How can a nanobody grip a surface where charged and oily side chains lie side by side? The target, a polymer-forming cytoskeletal protein from an Alphaproteobacteria bacterium, offers acids and arginines on its loops, beside valine, threonine and isoleucine on its strands and a helix. A binder must cover the nonpolar patches while leaving the charges with partners or water.

Target sequence: MGAPERQKDTRRMLTVGADILLKGEIATCDRLVIEGKVDATLNDVVTVEIAESGSFKGNATIENAEISGLFEGDLVVRGRLVINATGKVRGKITYGEIEIARGGELTGEIKIISAAGTGYQTRGNREKSREEKEKVAA

Starting nanobody: QVKLEESGGGLVQAGGSLRLSCAASGSTSSLLVMGWFRQAPGKEREFVADIWLKSGRTYYADSVKGRFTIYRDNYKNTVYLQMNSLKPEDTAVYYCNAFDKKPFEFYWGQGTQVTVSS

Modelled complex:
Amino acid sequence: MGAPERQKDTRRMLTVGADILLKGEIATCDRLVIEGKVDATLNDVVTVEIAESGSFKGNATIENAEISGLFEGDLVVRGRLVINATGKVRGKITYGEIEIARGGELTGEIKIISAAGTGYQTRGNREKSREEKEKVAA
Amino acid sequence: QVKLEESGGGLVQAGGSLRLSCAASGSTSSLLVMGWFRQAPGKEREFVADIWLKSGRTYYADSVKGRFTIYRDNYKNTVYLQMNSLKPEDTAVYYCNAFDKKPFEFYWGQGTQVTVSS
């Protein structure tokens, strides 16, 4: 019987070729390779690779990304974001870890995940909030 | 809004095991992914593991691969982190994290302390 690695060859994969324009929503995809133009929402997509010829516009929530082409829009990369030398990323960008090669571009509103969102993390400023309420009441 | 509540932390000897739980409540129908980050004293918060709620795909930091397993309850918005072969360097506050697509927002729990004694 073959090695466990053979199961990876049946992964849910989508490639958008260089002459293709795709609009819509992509979800539950293990690996997405973009060589053409994609104008979409990516939900529950694990790995995205944007080739030098490729462009993406829209919202993307993904685990890992490697970008050599153009990304424009809202990007959440929970793991590692790699911007290669030809990559250009613009918009509202949140990442776990980042690597930018010489020549890569990242512009817009940029945050590490630990600095984003709401919940119990905002309670670390509870002492300041109590002081503000006391000052207003006074 | 989404509220995340962690439980299951505690003190354990090196080589031991713990299971963390994170229950999500509130408007949870559009959550995409839940997982765990941790923060040791004097360090930045770091990714541990996550699970994508629709596909079931899981991802792990290299430092915990083979020792930690993340999984979910099919009927509850609860995610578990089984931590085996614990080491002193696993000592940290563990935070549950979730991402919701509507609104486009991150949520955090308060954290649960895990202490691994040598």

Every structure and binding outcome here comes from computation, not measurement. Residues are numbered sequentially along each chain, without an antibody numbering scheme. Each variant is compared with the parent sequence, the best design so far.

## Variant 1: position 52

Is Trp52Lys predicted to bind better or worse than the parent sequence?

Result: Far worse. In the binder's CDR2 loop, Trp52 rests against target Asp44, Thr61, Ile62, Glu63 and Arg78 and hydrogen-bonds to Glu63. The variant has no reliable modelled pose. Lysine might seem suited to the acids, but probably cannot replace the ring's broad surface.

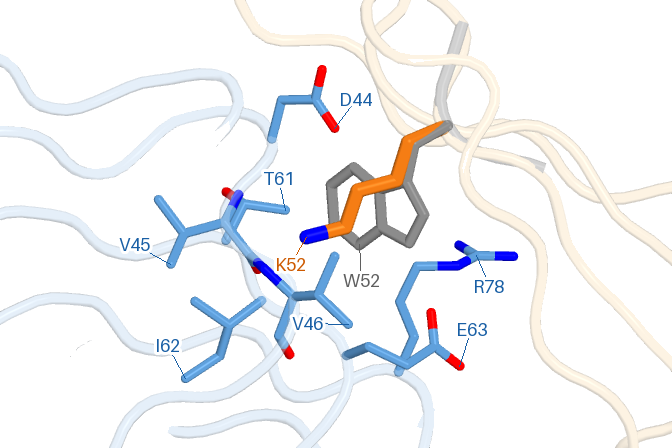
Trp52Lys overlaid on the parent's pose near target Asp44, Glu63 and Arg78, with the old side chain gray, the new one orange and target residues blue. Only one of the repeated predictions is pictured each time, with dashes for its possible hydrogen bonds; some don't hold up in repeat predictions, and the text doesn't count them.

## Variant 2: position 57

What does Arg57Lys do to predicted binding?

Result: It weakens it greatly. Binder Arg57, in CDR2, forms a salt bridge with target Asp30 and lies against Val46, despite the nearby positive Arg12. Lysine keeps the charge yet yields no dependable pose, suggesting that arginine's reach or forked hydrogen-bonding tip matters.

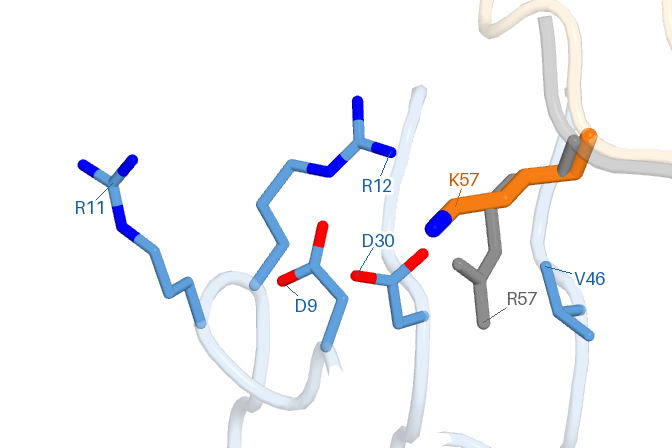
Arg57Lys with target Arg12, Asp30 and Val46.

## Variant 3: CDR1 and CDR2

With Ser30Glu, Leu32Asn, Trp52Lys and Arg57Ser, is the binder a weaker or stronger predicted partner?

Result: Much weaker, it appears. In CDR1, Ser30 has no stable target contact, while Leu32 leans on target Asn43 and Thr61. The variant cannot be placed with confidence. Trp52Lys alone could account for that, so the CDR1 mutations cannot be judged.

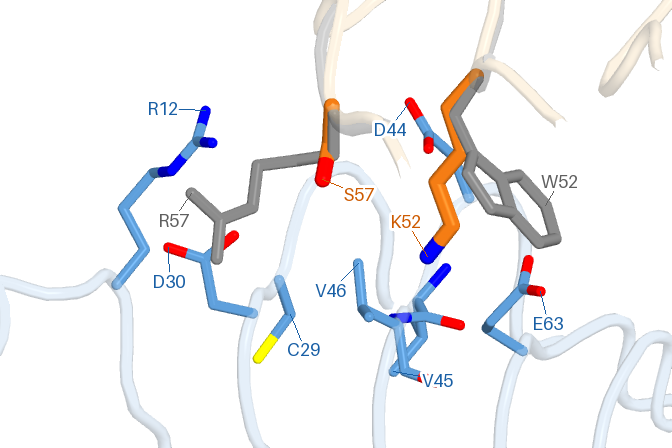
Trp52Lys and Arg57Ser overlaid on the parent's pose near target Asp30, Asp44 and Glu63.

## Variant 4: position 57

Would Arg57Met be expected to hold the target more firmly?

Result: No, far less firmly, and no clear pose emerges. Methionine could in principle cover target Val46 and ease repulsion from Arg12, but it cannot form a salt bridge with Asp30. Length alone seems insufficient.

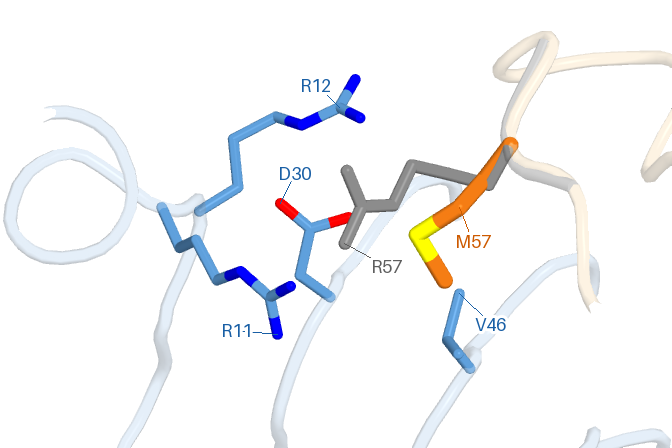
Arg57Met overlaid on the parent's pose near target Arg12, Asp30 and Val46.

## Variant 5: position 35

Does Gly35Tyr bind better or worse in the model?

Result: Far worse. Binder Gly35, at the end of CDR1, only grazes target Arg78. With tyrosine the pose becomes uncertain, perhaps because the ring crowds Arg78 or the binder's own side chains.

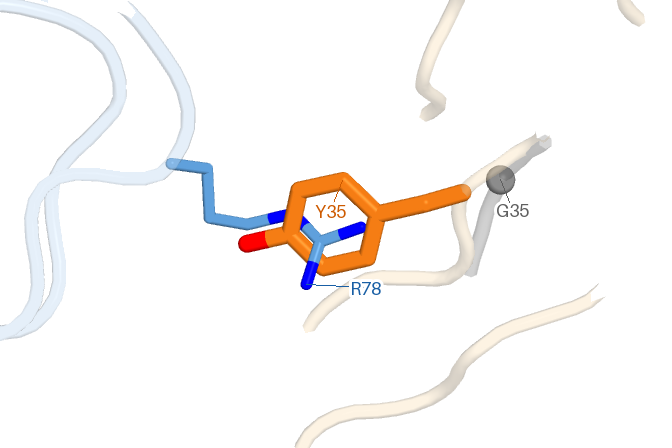
Gly35Tyr overlaid on the parent's pose beside target Arg78.

## Variant 6: position 57

What does Arg57Ser alone do to computed binding?

Result: It weakens it sharply, leaving no trustworthy pose. Serine is uncharged and probably too short to reach target Asp30 or Val46. Together with lysine and methionine, it points to a need for arginine's combined shape and charge.

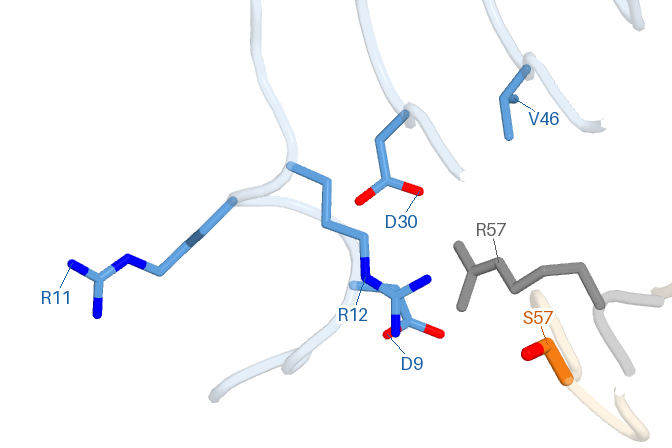
Arg57Ser with target Arg12, Asp30 and Val46.

## Variant 7: position 32

Is the Leu32Ala variant a weaker or stronger predicted partner?

Result: Much stronger, it appears. Leucine in CDR1 presses on target Asn43 and Thr61, whereas alanine just brushes Asn43. Binder Arg57 gains a salt bridge to target Asp44 and binder Phe37 meets Ser114, while binder Ser55 and Tyr59 leave Thr28 and Val46, respectively. Removing oily bulk from a polar spot may let the interface settle better. Ala32 joins the parent sequence.

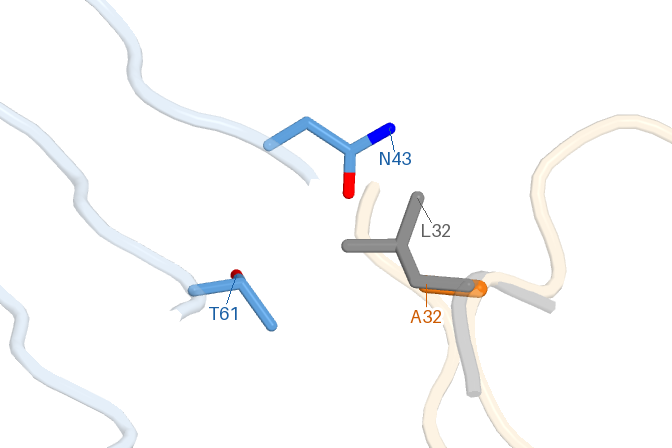
Leu32Ala with target Asn43 and Thr61.

## Variant 8: position 104

Would Phe104Leu give a firmer modelled hold?

Result: No, a far looser one. In CDR3, Phe104 spans target Asn59, Asp74 and Val76; leucine instead meets Val76 and Thr94, and the binder shifts. Some contacts form elsewhere, but binder Phe37 loses target Ile113 and Ser114, and binder Trp52 loses Ile62. In this parent, the ring may steady the whole arrangement.

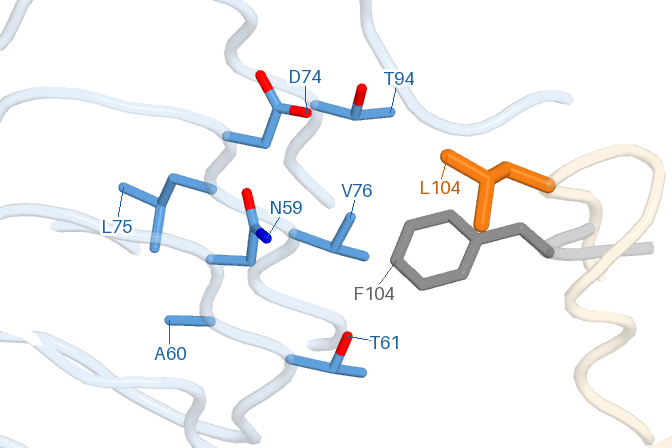
Phe104Leu with target Asn59, Asp74, Val76 and Thr94.

## Variant 9: position 101

Is Lys101Pro predicted to bind better or worse?

Result: Neither; about the same. Lys101 in CDR3 rests on target Asn43, while proline skims Thr61 in a shifted pose. The lysine contact seems dispensable, but the parent sequence stays unchanged.

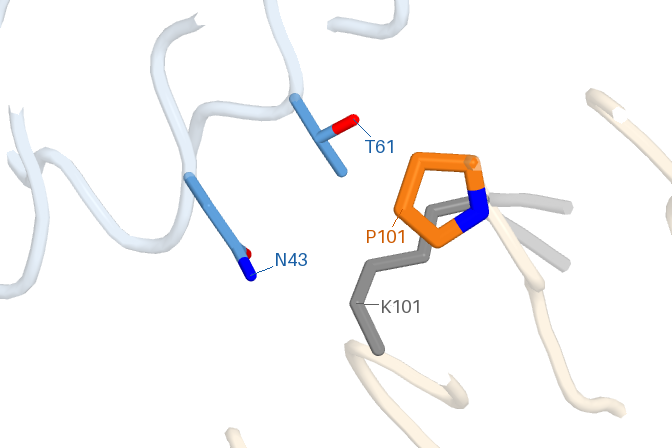
Lys101Pro with target Asn43 and Thr61.

## Variant 10: position 97

What does Asn97Gln do to predicted binding?

Result: It strengthens it. At the base of CDR3, asparagine hydrogen-bonds to target Arg78; glutamine, one carbon longer, bonds to the backbone of Ile113 instead. Binder Arg57 also gains a bond to the target's Asp44 backbone as binder Ser55 loses a backbone bond with that residue. Binder Trp52 and Lys54 lose packing against Glu63 and Thr28, respectively. The new bonds may outweigh these losses, and Gln97 is carried forward.

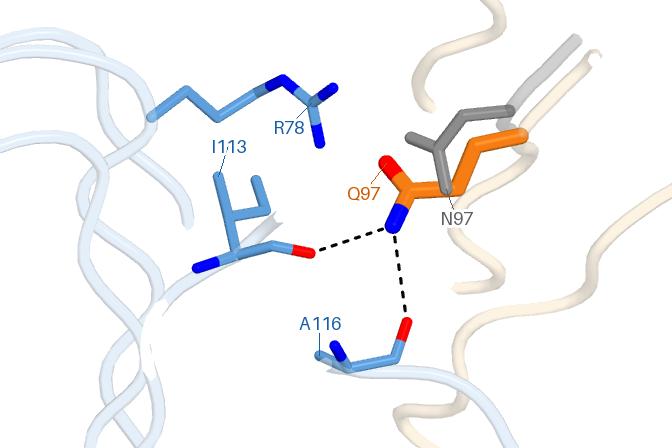
Asn97Gln with target Arg78, Ile113 and Ala116.

## Variant 11: CDR1 and CDR3

Do Ala32Asn, Gln97Asn, Lys101Pro and Lys102Glu make a weaker or stronger partner in the model?

Result: Much weaker, it appears. Binder Asn32 hydrogen-bonds to target Asn43, and Asn97 trades the Ile113 backbone for Arg78. Neither Pro101 nor Glu102 makes a lasting contact. The pose moves, separating binder Arg57 from target Val46 and binder Phe37 from Ser114. Replacing both earlier improvements is a plausible cause, though no mutation is isolated.

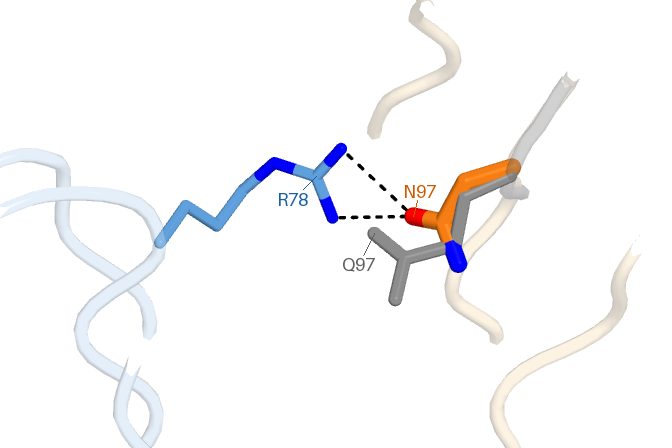
Gln97Asn beside target Arg78, with the old binder overlaid on the new pose.

## Variant 12: position 33

Would Val33Trp be expected to tighten the hold?

Result: No, it loosens it greatly. Valine in CDR1 contacts target Arg78; tryptophan adds Ile113 and a hydrogen bond to Thr61. However, the binder shifts: its Trp52 gains a bond to target Asp44 but leaves Ile62, and its Arg57 loses the Asp44 backbone. The large ring may fit poorly among this parent's side chains.

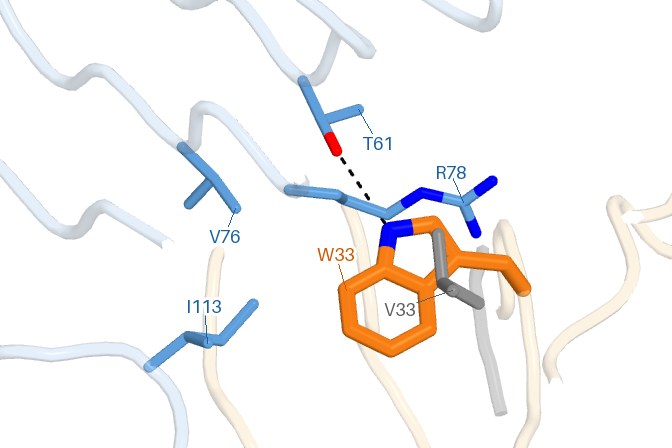
Val33Trp with target Thr61, Val76, Arg78 and Ile113.

## Variant 13: all three loops

Do Val33Trp, Asp50Thr, Lys101Pro and Phe104Leu together make predicted binding better or worse?

Result: Better. In a shifted pose, binder Trp33 covers target Thr61, Val76, Arg78 and Ile113. In CDR2, Thr50 replaces a salt bridge to Arg78 with packing, joined by framework Phe47. Pro101 grazes target Asn43 and Thr61, and Leu104 retains only Asp74. Binder Trp52 and Lys54 regain packing on Glu63 and Thr28, respectively, while Arg57 loses its bonds to Asp44 and Gln97 its bond to Ile113.

Val33Trp and Phe104Leu each fared badly alone, so the mutations seem interdependent, perhaps with changed neighbors making room for tryptophan. All four enter the parent sequence.

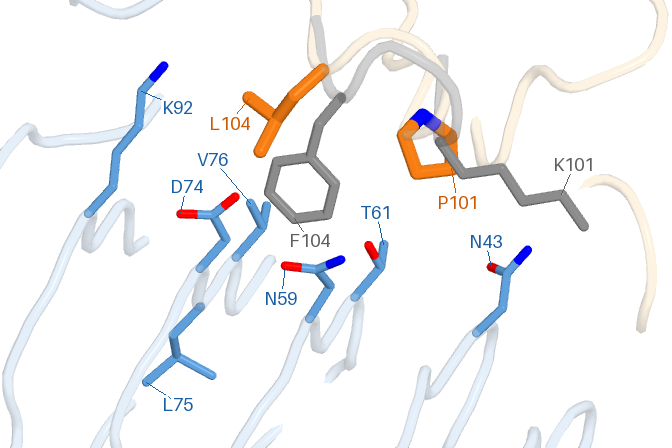
Phe104Leu and Lys101Pro with target Asn43, Thr61, Asp74 and Val76.

## Variant 14: position 33

What does Trp33Val now do to computed binding?

Result: It weakens it drastically, and no convincing pose remains. Valine is presumably too small to span target Thr61, Val76, Arg78 and Ile113. Which residue suits this position evidently depends on the rest of the binder.

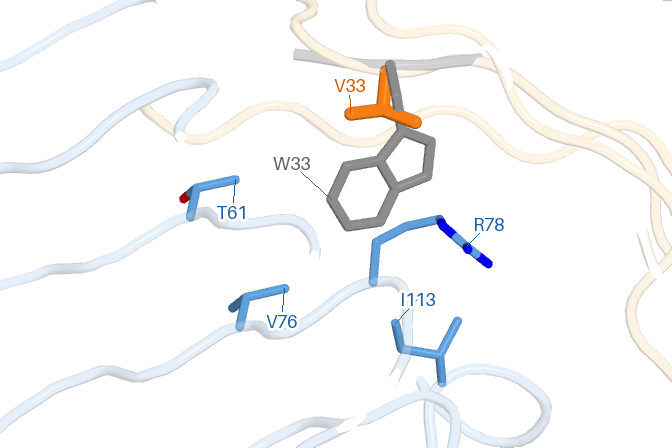
Trp33Val overlaid on the parent's pose near target Thr61, Val76, Arg78 and Ile113.

## Variant 15: CDR2 and CDR3

With Trp52Glu, Arg57Ile, Tyr59Arg and Phe99Ile, is the binder a weaker or stronger predicted partner?

Result: Much weaker, it appears, with no settled pose. The variant removes Trp52's broad contact, Arg57's bridge to target Asp30, Tyr59's packing on Glu63 and the Phe99 ring over Thr61 and Val76. Glu52 may also repel target Asp44 and Glu63. The individual effects cannot be separated.

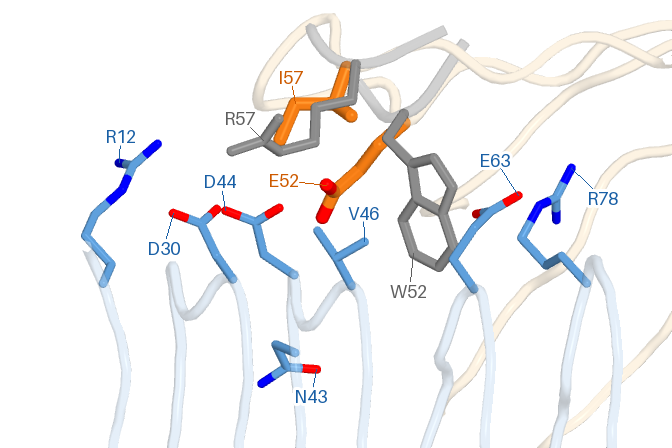
Trp52Glu and Arg57Ile with target Asp30, Asp44, Val46 and Glu63.

## Variant 16: position 59

Would Tyr59Glu hold the target more firmly in the model?

Result: No, far less firmly, and the binder's placement becomes uncertain. Tyr59 in CDR2 lies against target Glu63. Glutamate removes the ring and probably sets two negative charges side by side.

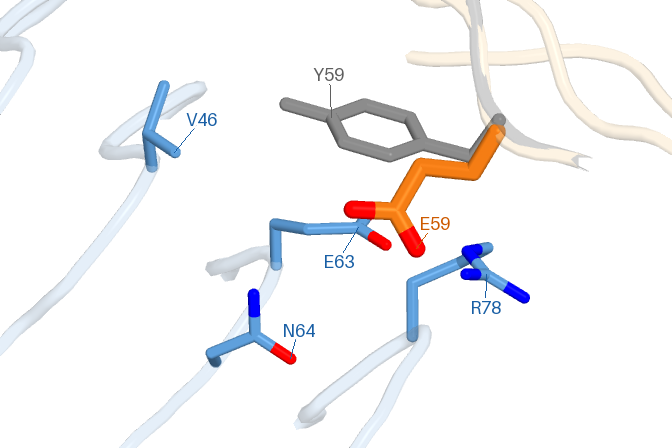
Tyr59Glu overlaid on the parent's pose near target Val46, Glu63 and Arg78.

## What the predictions favor

The best design is variant 13, carrying Leu32Ala, Val33Trp, Asp50Thr, Asn97Gln, Lys101Pro and Phe104Leu. Its interface is confidently modelled, and it is predicted to bind far better than the starting nanobody.

Final sequence: QVKLEESGGGLVQAGGSLRLSCAASGSTSSLAWMGWFRQAPGKEREFVATIWLKSGRTYYADSVKGRFTIYRDNYKNTVYLQMNSLKPEDTAVYYCQAFDPKPLEFYWGQGTQVTVSS

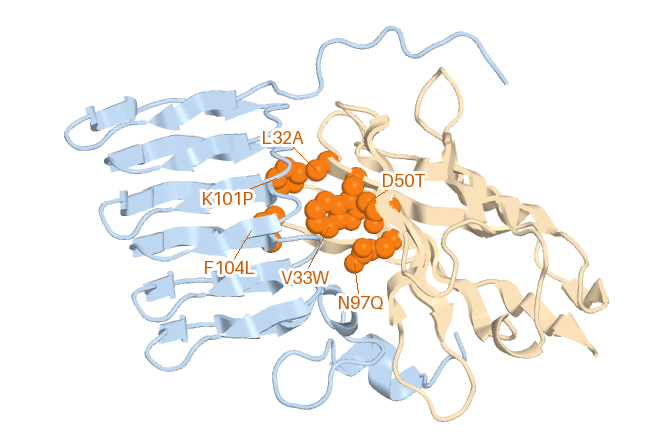
The final complex, with the target pale blue, the binder pale orange and side chains that differ from the start as orange spheres.

In CDR2, the predictions favor Trp52 across the target's Asp44, Glu63 and Arg78, Arg57 paired with Asp30, and Tyr59 against Glu63. They favor small residues at binder positions 32 and 35. Gln97 helps when introduced, although its hydrogen bond does not persist.

Over target Thr61, Val76, Arg78 and Ile113, they favor Trp33 when accompanied by Thr50, Pro101 and Leu104. Binder Phe99 and Phe106 also cover Val76, while framework Phe37 and Trp108 meet the helix at Ser114, though none of these four is tested alone.

The changes to avoid, by these predictions, are lysine at 52, replacing Arg57 even with lysine, an acid at 59, a bulky ring at 35, and introducing Trp33 or Leu104 on its own.